Designing a minibinder against an LtfC/p132/Gp6 beta-sandwich protein

Target, an LtfC/p132/Gp6 beta-sandwich domain-containing protein from Mycolicibacter: MAIIYIVPRPAGARDDEDDKTRYVVSLTRNADCMFTIRAIDPDTSQPADWNCDVWVYVGLPGGKEQKVVATVTGSDAVVRIESEVGNQVKEGAAWQAVRSLPGSPLSLETPLMVGSFERADGGVPRV

Starting binder, 64 residues: NLSKEFEVFDEKNLDKFLEFLFPKIQERAEKIEKEGASEEEIEILIGLIRFFLEIFEEYIKQQQ

Predicted complex (target, then binder):
């Protein structure tokens, strides 16, 4: 299972220059895909609790997307993309991770990172 | 400089993650040397060194 380490941006911060490495997630036909987004405390530079919900939006054909809610345990947000969703994802499709900070009257959803998918199944036709 | 502290690292660029972590260790060690430290600050530095070594070990495994 792959681990992505992220130093979360402050709420409201804007990354104007996106030359940062995008994480590429590999998908295989008829297999679940799992990866972990691990939060790194900007002050201590070590894993720190998320203390919030985390999810990804998975890009699908036709401009559609699928929300995948991560299982958050301490510093780890474990993303599981079930094969039913993963089989629909095309080479180079995007995904976006967000976190939901509690707030009043509404939660504050902030972007964490963007990534892409690659097909590791050699282009085998869909079932 | 400050924008560099908000980055993403993964198994494909652990060398860059190590380059990110090492200066943080140096900064904390230098501060302790100059100003002293509480028990908590020492524990944070120890934890950071342990974390750095964990990442370094993973990086070395990839070189085999």

The site centers on a target strand running through Ile4, Tyr5, Ile6 and Val7, together with Tyr23, Met113 and the stretch from Ile40 to Pro47. The binder pairs its own strand with the target's through backbone hydrogen bonds, and its two helices lie against Tyr5, Val7 and that stretch. All structures and outcomes here come from a structural model, so they are plausible but untested predictions. Each variant mutates the baseline, the best binder so far.

1. What does Glu5 to Tyr do in the loop before the binder's strand? Prediction: It is neutral, and the baseline stays. Glu5 only grazes target Val7, and the tyrosine finds no lasting partner, so the ring appears to add nothing. Binder Leu48 loses a backbone hydrogen bond to target Gln46 at no evident cost.

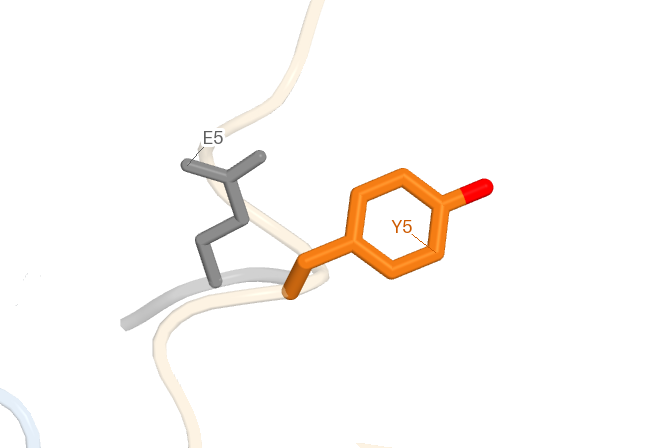
Glu5 to Tyr, with the old side chain in gray and the new one in orange; target residues, blue in the close-ups, are too distant to appear here. These views use one predicted model apiece and draw its polar contacts as dashes; a bond that most other predictions lack is treated as absent in the text.

2. How does Phe17 to Lys, in the first helix, fare? Prediction: It is severely damaging and is dropped. Phe17 rests against target Tyr5 and Ile40, whereas the lysine variant has no reliable bound position. A charged, flexible side chain is probably a poor substitute for a ring on this hydrophobic patch.

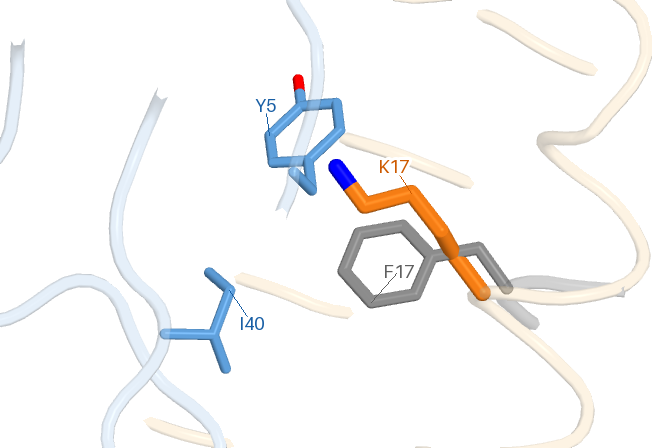
Phe17 to Lys, with target Tyr5 and Ile40.

3. What follows from Leu2 to Asn in the opening loop, with Glu7 to Asp in the strand? Prediction: The pair outperforms in silico and becomes the baseline. Asp7 keeps the backbone hydrogen bond to target Val7 and adds packing and a salt bridge with target Arg9. Asn2 brushes target Asp15, where Leu2 had no stable partner. Binder Glu5 gains a backbone bond to Arg9 and binder Lys4 reaches target Asp15 and Asp19, although Phe6 and Val8 each give up some packing. The shorter acid may suit Arg9, but neither mutation is tested alone.

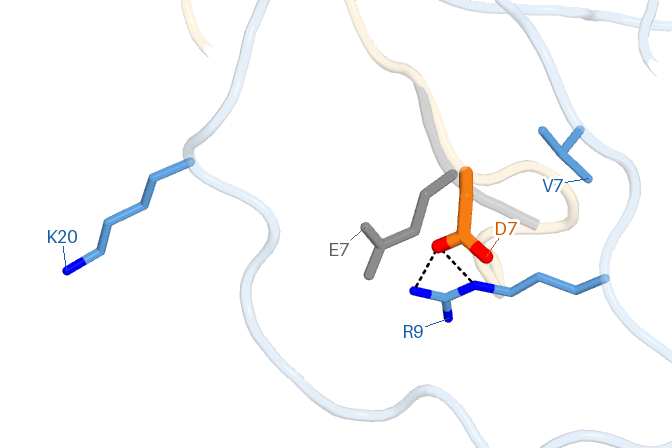
Glu7 to Asp, with target Val7, Arg9 and Lys20.

4. What about Asp10 to His, just after the strand, with Leu48 to Val in the second helix? Prediction: Together they are highly deleterious and are discarded. In the baseline, Asp10 contacts target Ile4 and Tyr23, and Leu48 contacts target Ser45 and Gln46. The variant yields no trustworthy complex. Histidine is bulkier than aspartate and valine is less suited to helices than leucine, so either could be responsible.

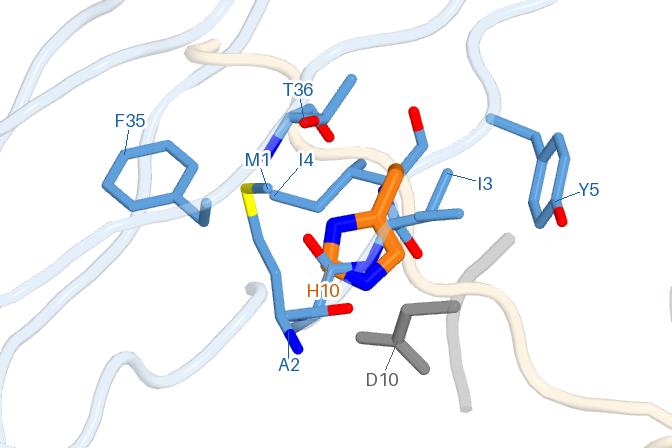
Asp10 to His, with nearby target residues including Ile3, Ile4 and Tyr5.

5. How does the strand respond to Phe6 to Leu plus Asp7 to Tyr? Prediction: This variant underperforms badly in silico and is set aside. Phe6 normally covers target Ile6, Val7, Pro8 and Leu112, while Asp7 pairs its charge with target Arg9. The model cannot place the mutated binder with confidence. Losing the ring, the salt bridge or both could explain this.

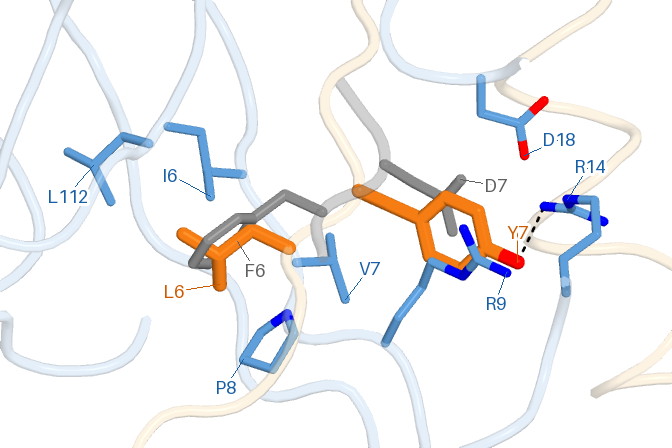
Phe6 to Leu and Asp7 to Tyr, with target residues including Pro8, Arg9 and Leu112.

6. What is the effect of Ser3 to Tyr in the opening loop? Prediction: It is very harmful, so serine stays. Ser3 has no consistent partner in this baseline, while the tyrosine hydrogen-bonds to target Gln96 and lies against target Pro111 through Val114. Binder Lys4 loses its packing on target Asp19, but the contacts do not explain so large a decline. Touching more of the target does not by itself improve a design.

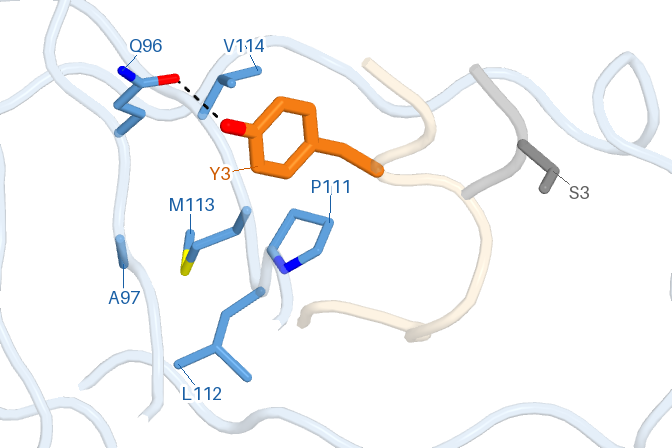
Ser3 to Tyr, with target Gln96, Ala97 and Pro111 through Val114.

7. What happens with Glu11 to Ile, after the strand, and Phe20 to Ile, in the first helix? Prediction: The combination is strongly deleterious and is not kept. Glu11 hydrogen-bonds to target Tyr23, and Phe20 sits against target Val7; after mutation, no dependable pose emerges. Isoleucine offers neither a polar tip nor a flat ring, and the two losses cannot be separated here.

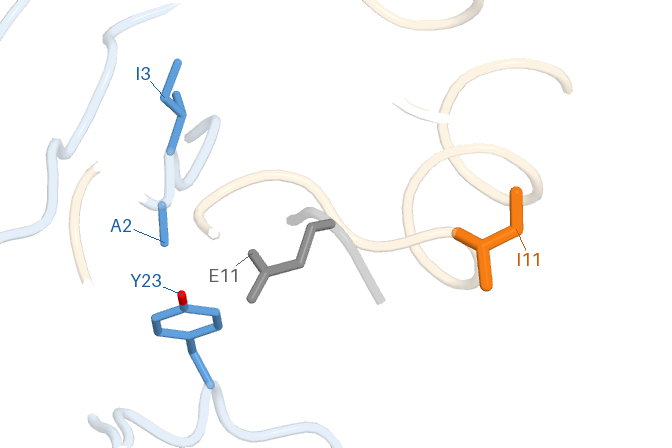
Glu11 to Ile, with target Ala2, Ile3 and Tyr23.

8. What does Leu48 to Ala do in the second helix? Prediction: It is beneficial and joins the baseline. Leu48 presses on target Ser45 and Gln46, whereas alanine only skims these and Thr44. Binder Phe17 also loses contact with target Ile40. A small, helix-friendly residue may fit this polar surface more comfortably. Valine at this position came paired with another mutation in variant 4, so its own effect remains unknown.

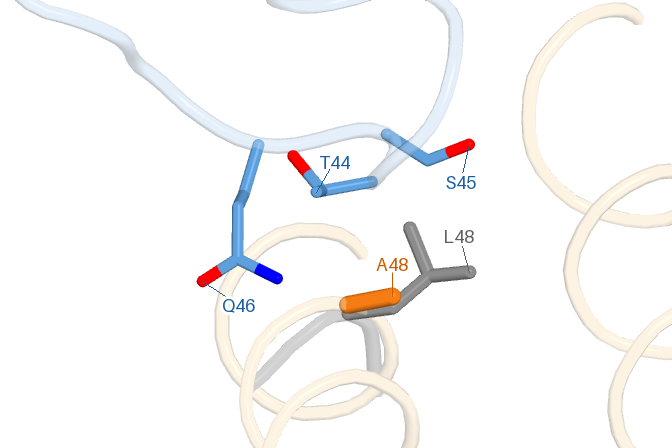
Leu48 to Ala, with target Thr44, Ser45 and Gln46.

9. How does the first helix respond to Phe20 to Pro? Prediction: The mutation is extremely damaging, and Phe20 is retained. Its ring lies against target Val7, and with proline there is no credible docked structure. Proline removes that hydrophobic cover and lacks the backbone NH that a helix needs, so both packing and fold may suffer.

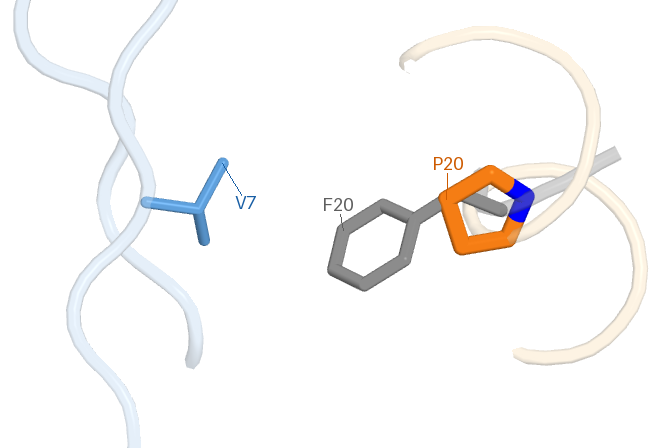
Phe20 to Pro, with target Val7.

10. What comes of Asn1 to Ser at the binder's tip? Prediction: It is harmless, with no change of baseline. Asn1 makes only glancing contact with target Arg14, and serine makes none that persists. This end of the chain probably contributes little.

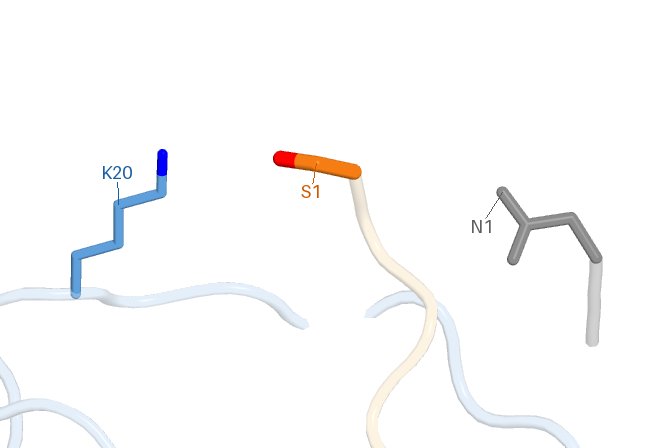
Asn1 to Ser, with target Lys20.

11. What does Phe9 to Tyr do in the strand? Prediction: The mutation is tolerated, but brings no gain and is not adopted. Both residues form a backbone hydrogen bond to target Tyr5 and pack against target Val7, so the added hydroxyl seems unimportant. Elsewhere, binder Phe17 regains target Ile40, while binder Lys4 stops packing on target Asp19.

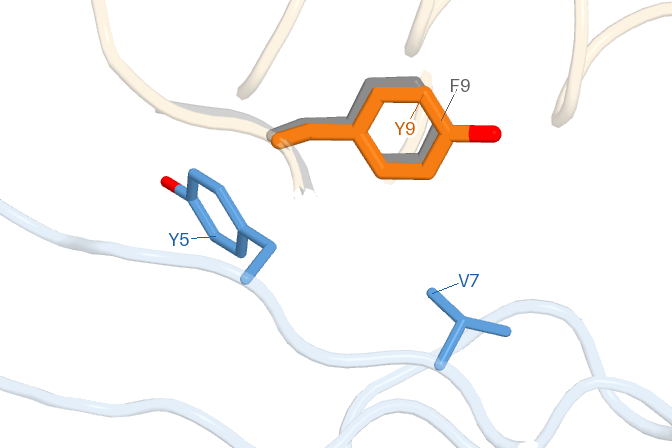
Phe9 to Tyr, with target Tyr5 and Val7.

12. How does Asp10 to Thr, just beyond the strand, compare? Prediction: The result is neutral, and Asp10 remains. Threonine keeps the contact with target Ile4 and adds target Tyr23. That tyrosine also trades partners, hydrogen-bonding and packing with binder Glu11 in place of Val8. Position 10 apparently accepts a small polar residue with or without a charge.

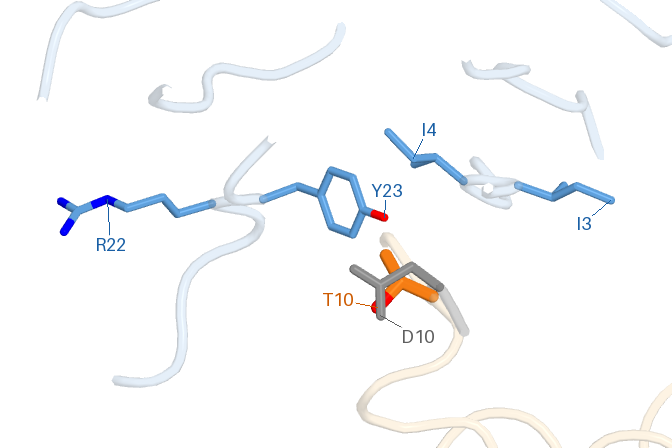
Asp10 to Thr, with target Ile3, Ile4, Arg22 and Tyr23.

13. What results from Phe6 to Trp in the strand, with Phe51 to Val in the second helix? Prediction: The pair underperforms by a wide margin in silico and is dropped. Trp6 keeps the phenylalanine's partners, reaches target Arg99 and makes a backbone hydrogen bond to target Arg9. Val51 touches only target Tyr5, giving up the hold of Phe51 on target Ile40, Gln46 and Pro47. That lost packing is a plausible cause, although the bulkier tryptophan cannot be cleared.

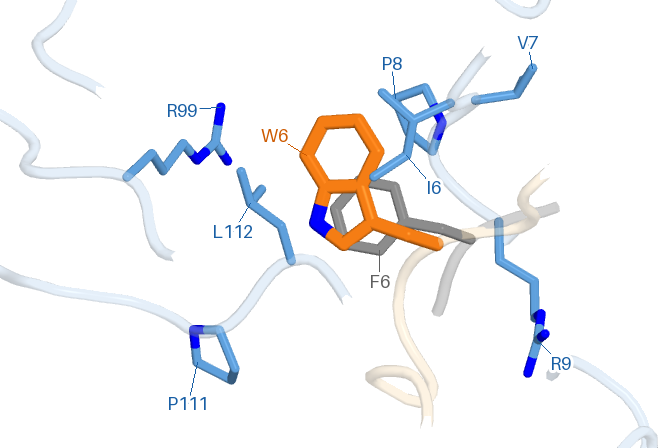
Phe6 to Trp, with target residues including Pro8, Arg9, Arg99 and Leu112.

14. What does reversing a loop charge with Glu5 to Lys do? Prediction: It proves harmless, and the baseline stands. Either residue hydrogen-bonds to target Arg9 from backbone to backbone, which likely explains why the charge matters so little. Binder Phe17 picks up target Ile40 again without clear benefit.

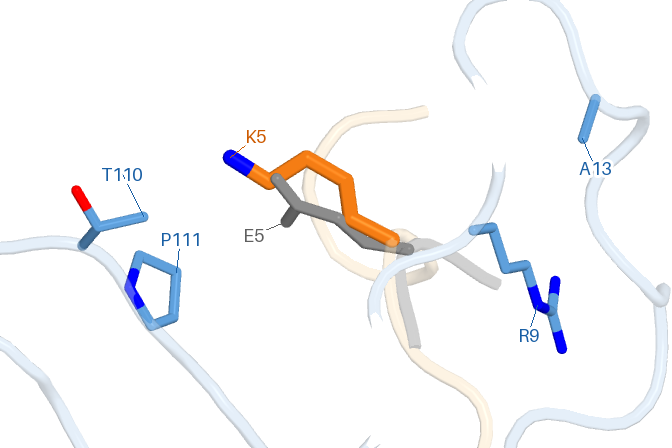
Glu5 to Lys, with target Arg9, Ala13, Thr110 and Pro111.

15. How do Asn1 to Ser and Glu5 to Tyr behave together? Prediction: They are tolerated, with no advantage to carry forward. Tyr5 of the binder preserves the backbone bond to target Arg9. Ser1 settles against target Asp18 and binder Asn2 reaches target Met113 and Val114, while binder Lys4 loses its packing on target Asp19. The opening loop seems to have several comparable arrangements.

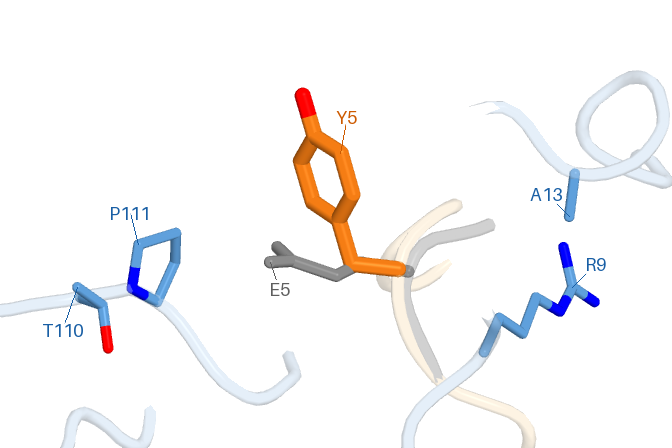
Glu5 to Tyr, with target Arg9, Ala13, Thr110 and Pro111.

16. What about Asn1 to Ser with Glu58 to Ile, late in the second helix? Prediction: This variant performs on a par with the baseline in silico and is not taken up. Ser1 brushes target Asp15 through Glu17, and Ile58 just reaches target Tyr5, where glutamate had no steady contact. Binder Glu54 gains a salt bridge with target Arg38, and binder Lys4 loses a backbone bond to target Arg9. These peripheral changes may be minor or may cancel.

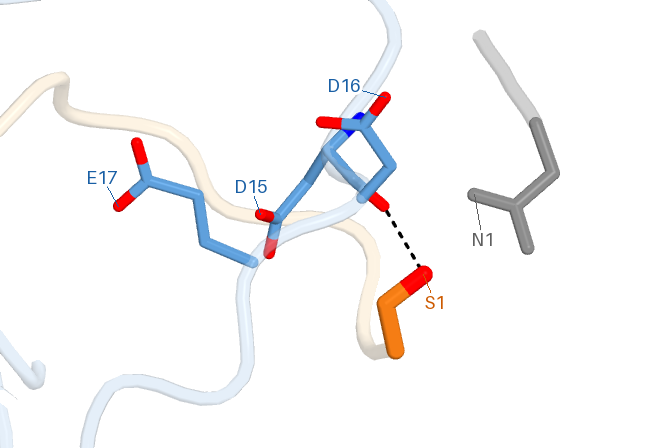
Asn1 to Ser, with target Asp15, Asp16 and Glu17.

17. What follows from Val8 to Ile in the strand, with Ile44 to Tyr in the second helix? Prediction: The pair is markedly harmful and is discarded. Val8 fits against target Tyr23 and Met113, and Ile44 against target Thr44, with backbone hydrogen bonds to Tyr23 and target Gln46 respectively. The variant has no convincing binding pose. Both replacements are larger, so crowding at either site is possible.

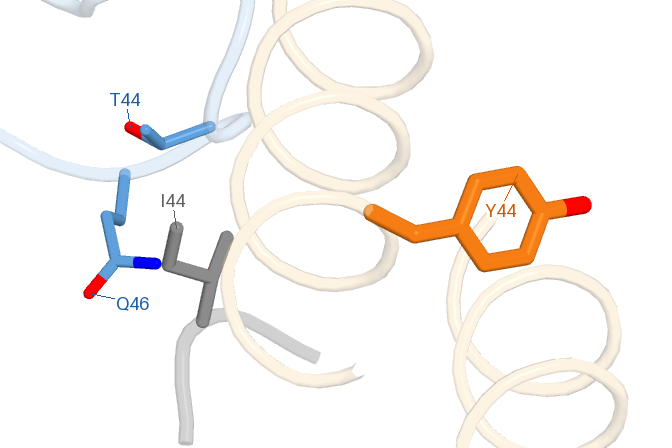
Ile44 to Tyr, with target Thr44 and Gln46.

18. What does Asn2 to Ser do in the opening loop? Prediction: It is neutral, so Asn2 stays. Asparagine merely grazes target Gly12, and serine has no lasting contact. This suggests that the gain in variant 3 does not depend on asparagine specifically, although removing leucine may still matter.

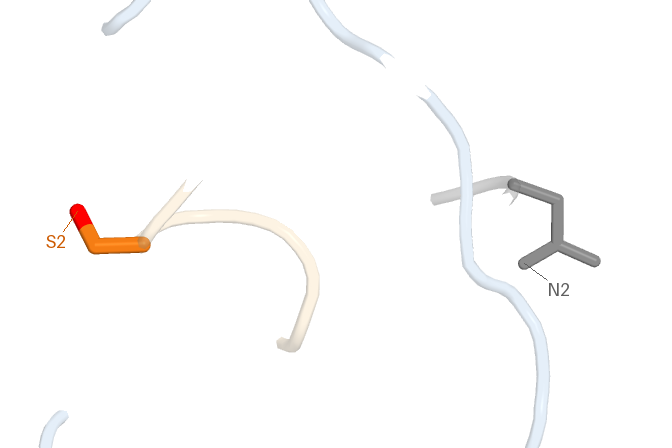
Asn2 to Ser, with no target residue near enough to be drawn.

The best design overall is variant 8, which carries Leu2 to Asn, Glu7 to Asp and Leu48 to Ala. It far outperforms the starting binder in silico, and its interface is modelled with confidence.

Final binder: NNSKEFDVFDEKNLDKFLEFLFPKIQERAEKIEKEGASEEEIEILIGAIRFFLEIFEEYIKQQQ

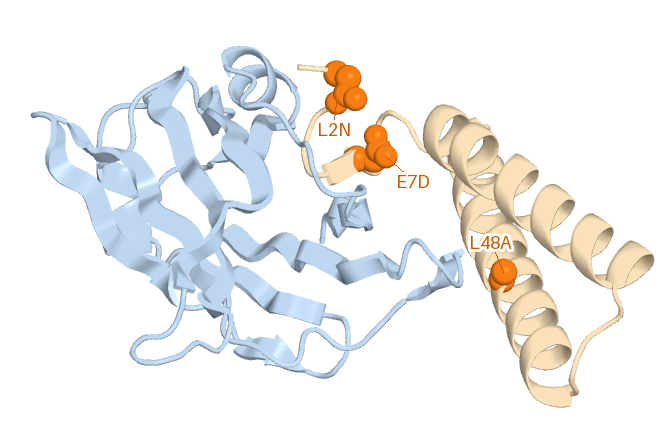
The final complex, with the target in pale blue, the binder in pale orange and the side chains that differ from the start as orange spheres.

For this target, the predictions favor a binder strand whose positions 5, 7 and 9 make backbone hydrogen bonds to target Arg9, Val7 and Tyr5. Binder Asp7 and Lys4 supply matching charges for target Arg9 and Asp19. Hydrophobic side chains surround this pairing: binder Phe6 covers target Pro8 and Leu112, Val8 meets Tyr23 and Met113, an aromatic residue at 9 and Phe20 meet Val7, and Phe17, Phe51 and Ile55 gather around Tyr5. Along target Asp43 to Gln46, the preferred design uses binder Arg28 and Ile44 for hydrogen bonds and a small alanine at 48. Positions 1, 2, 5 and 10 allow some variation.

The predictions argue against lysine at 17, proline at 20 and tyrosine at 3. They also advise caution with resizing Phe6, Val8, Ile44 or Phe51, or removing the acids at 7 and 11, though that evidence comes only from paired mutations.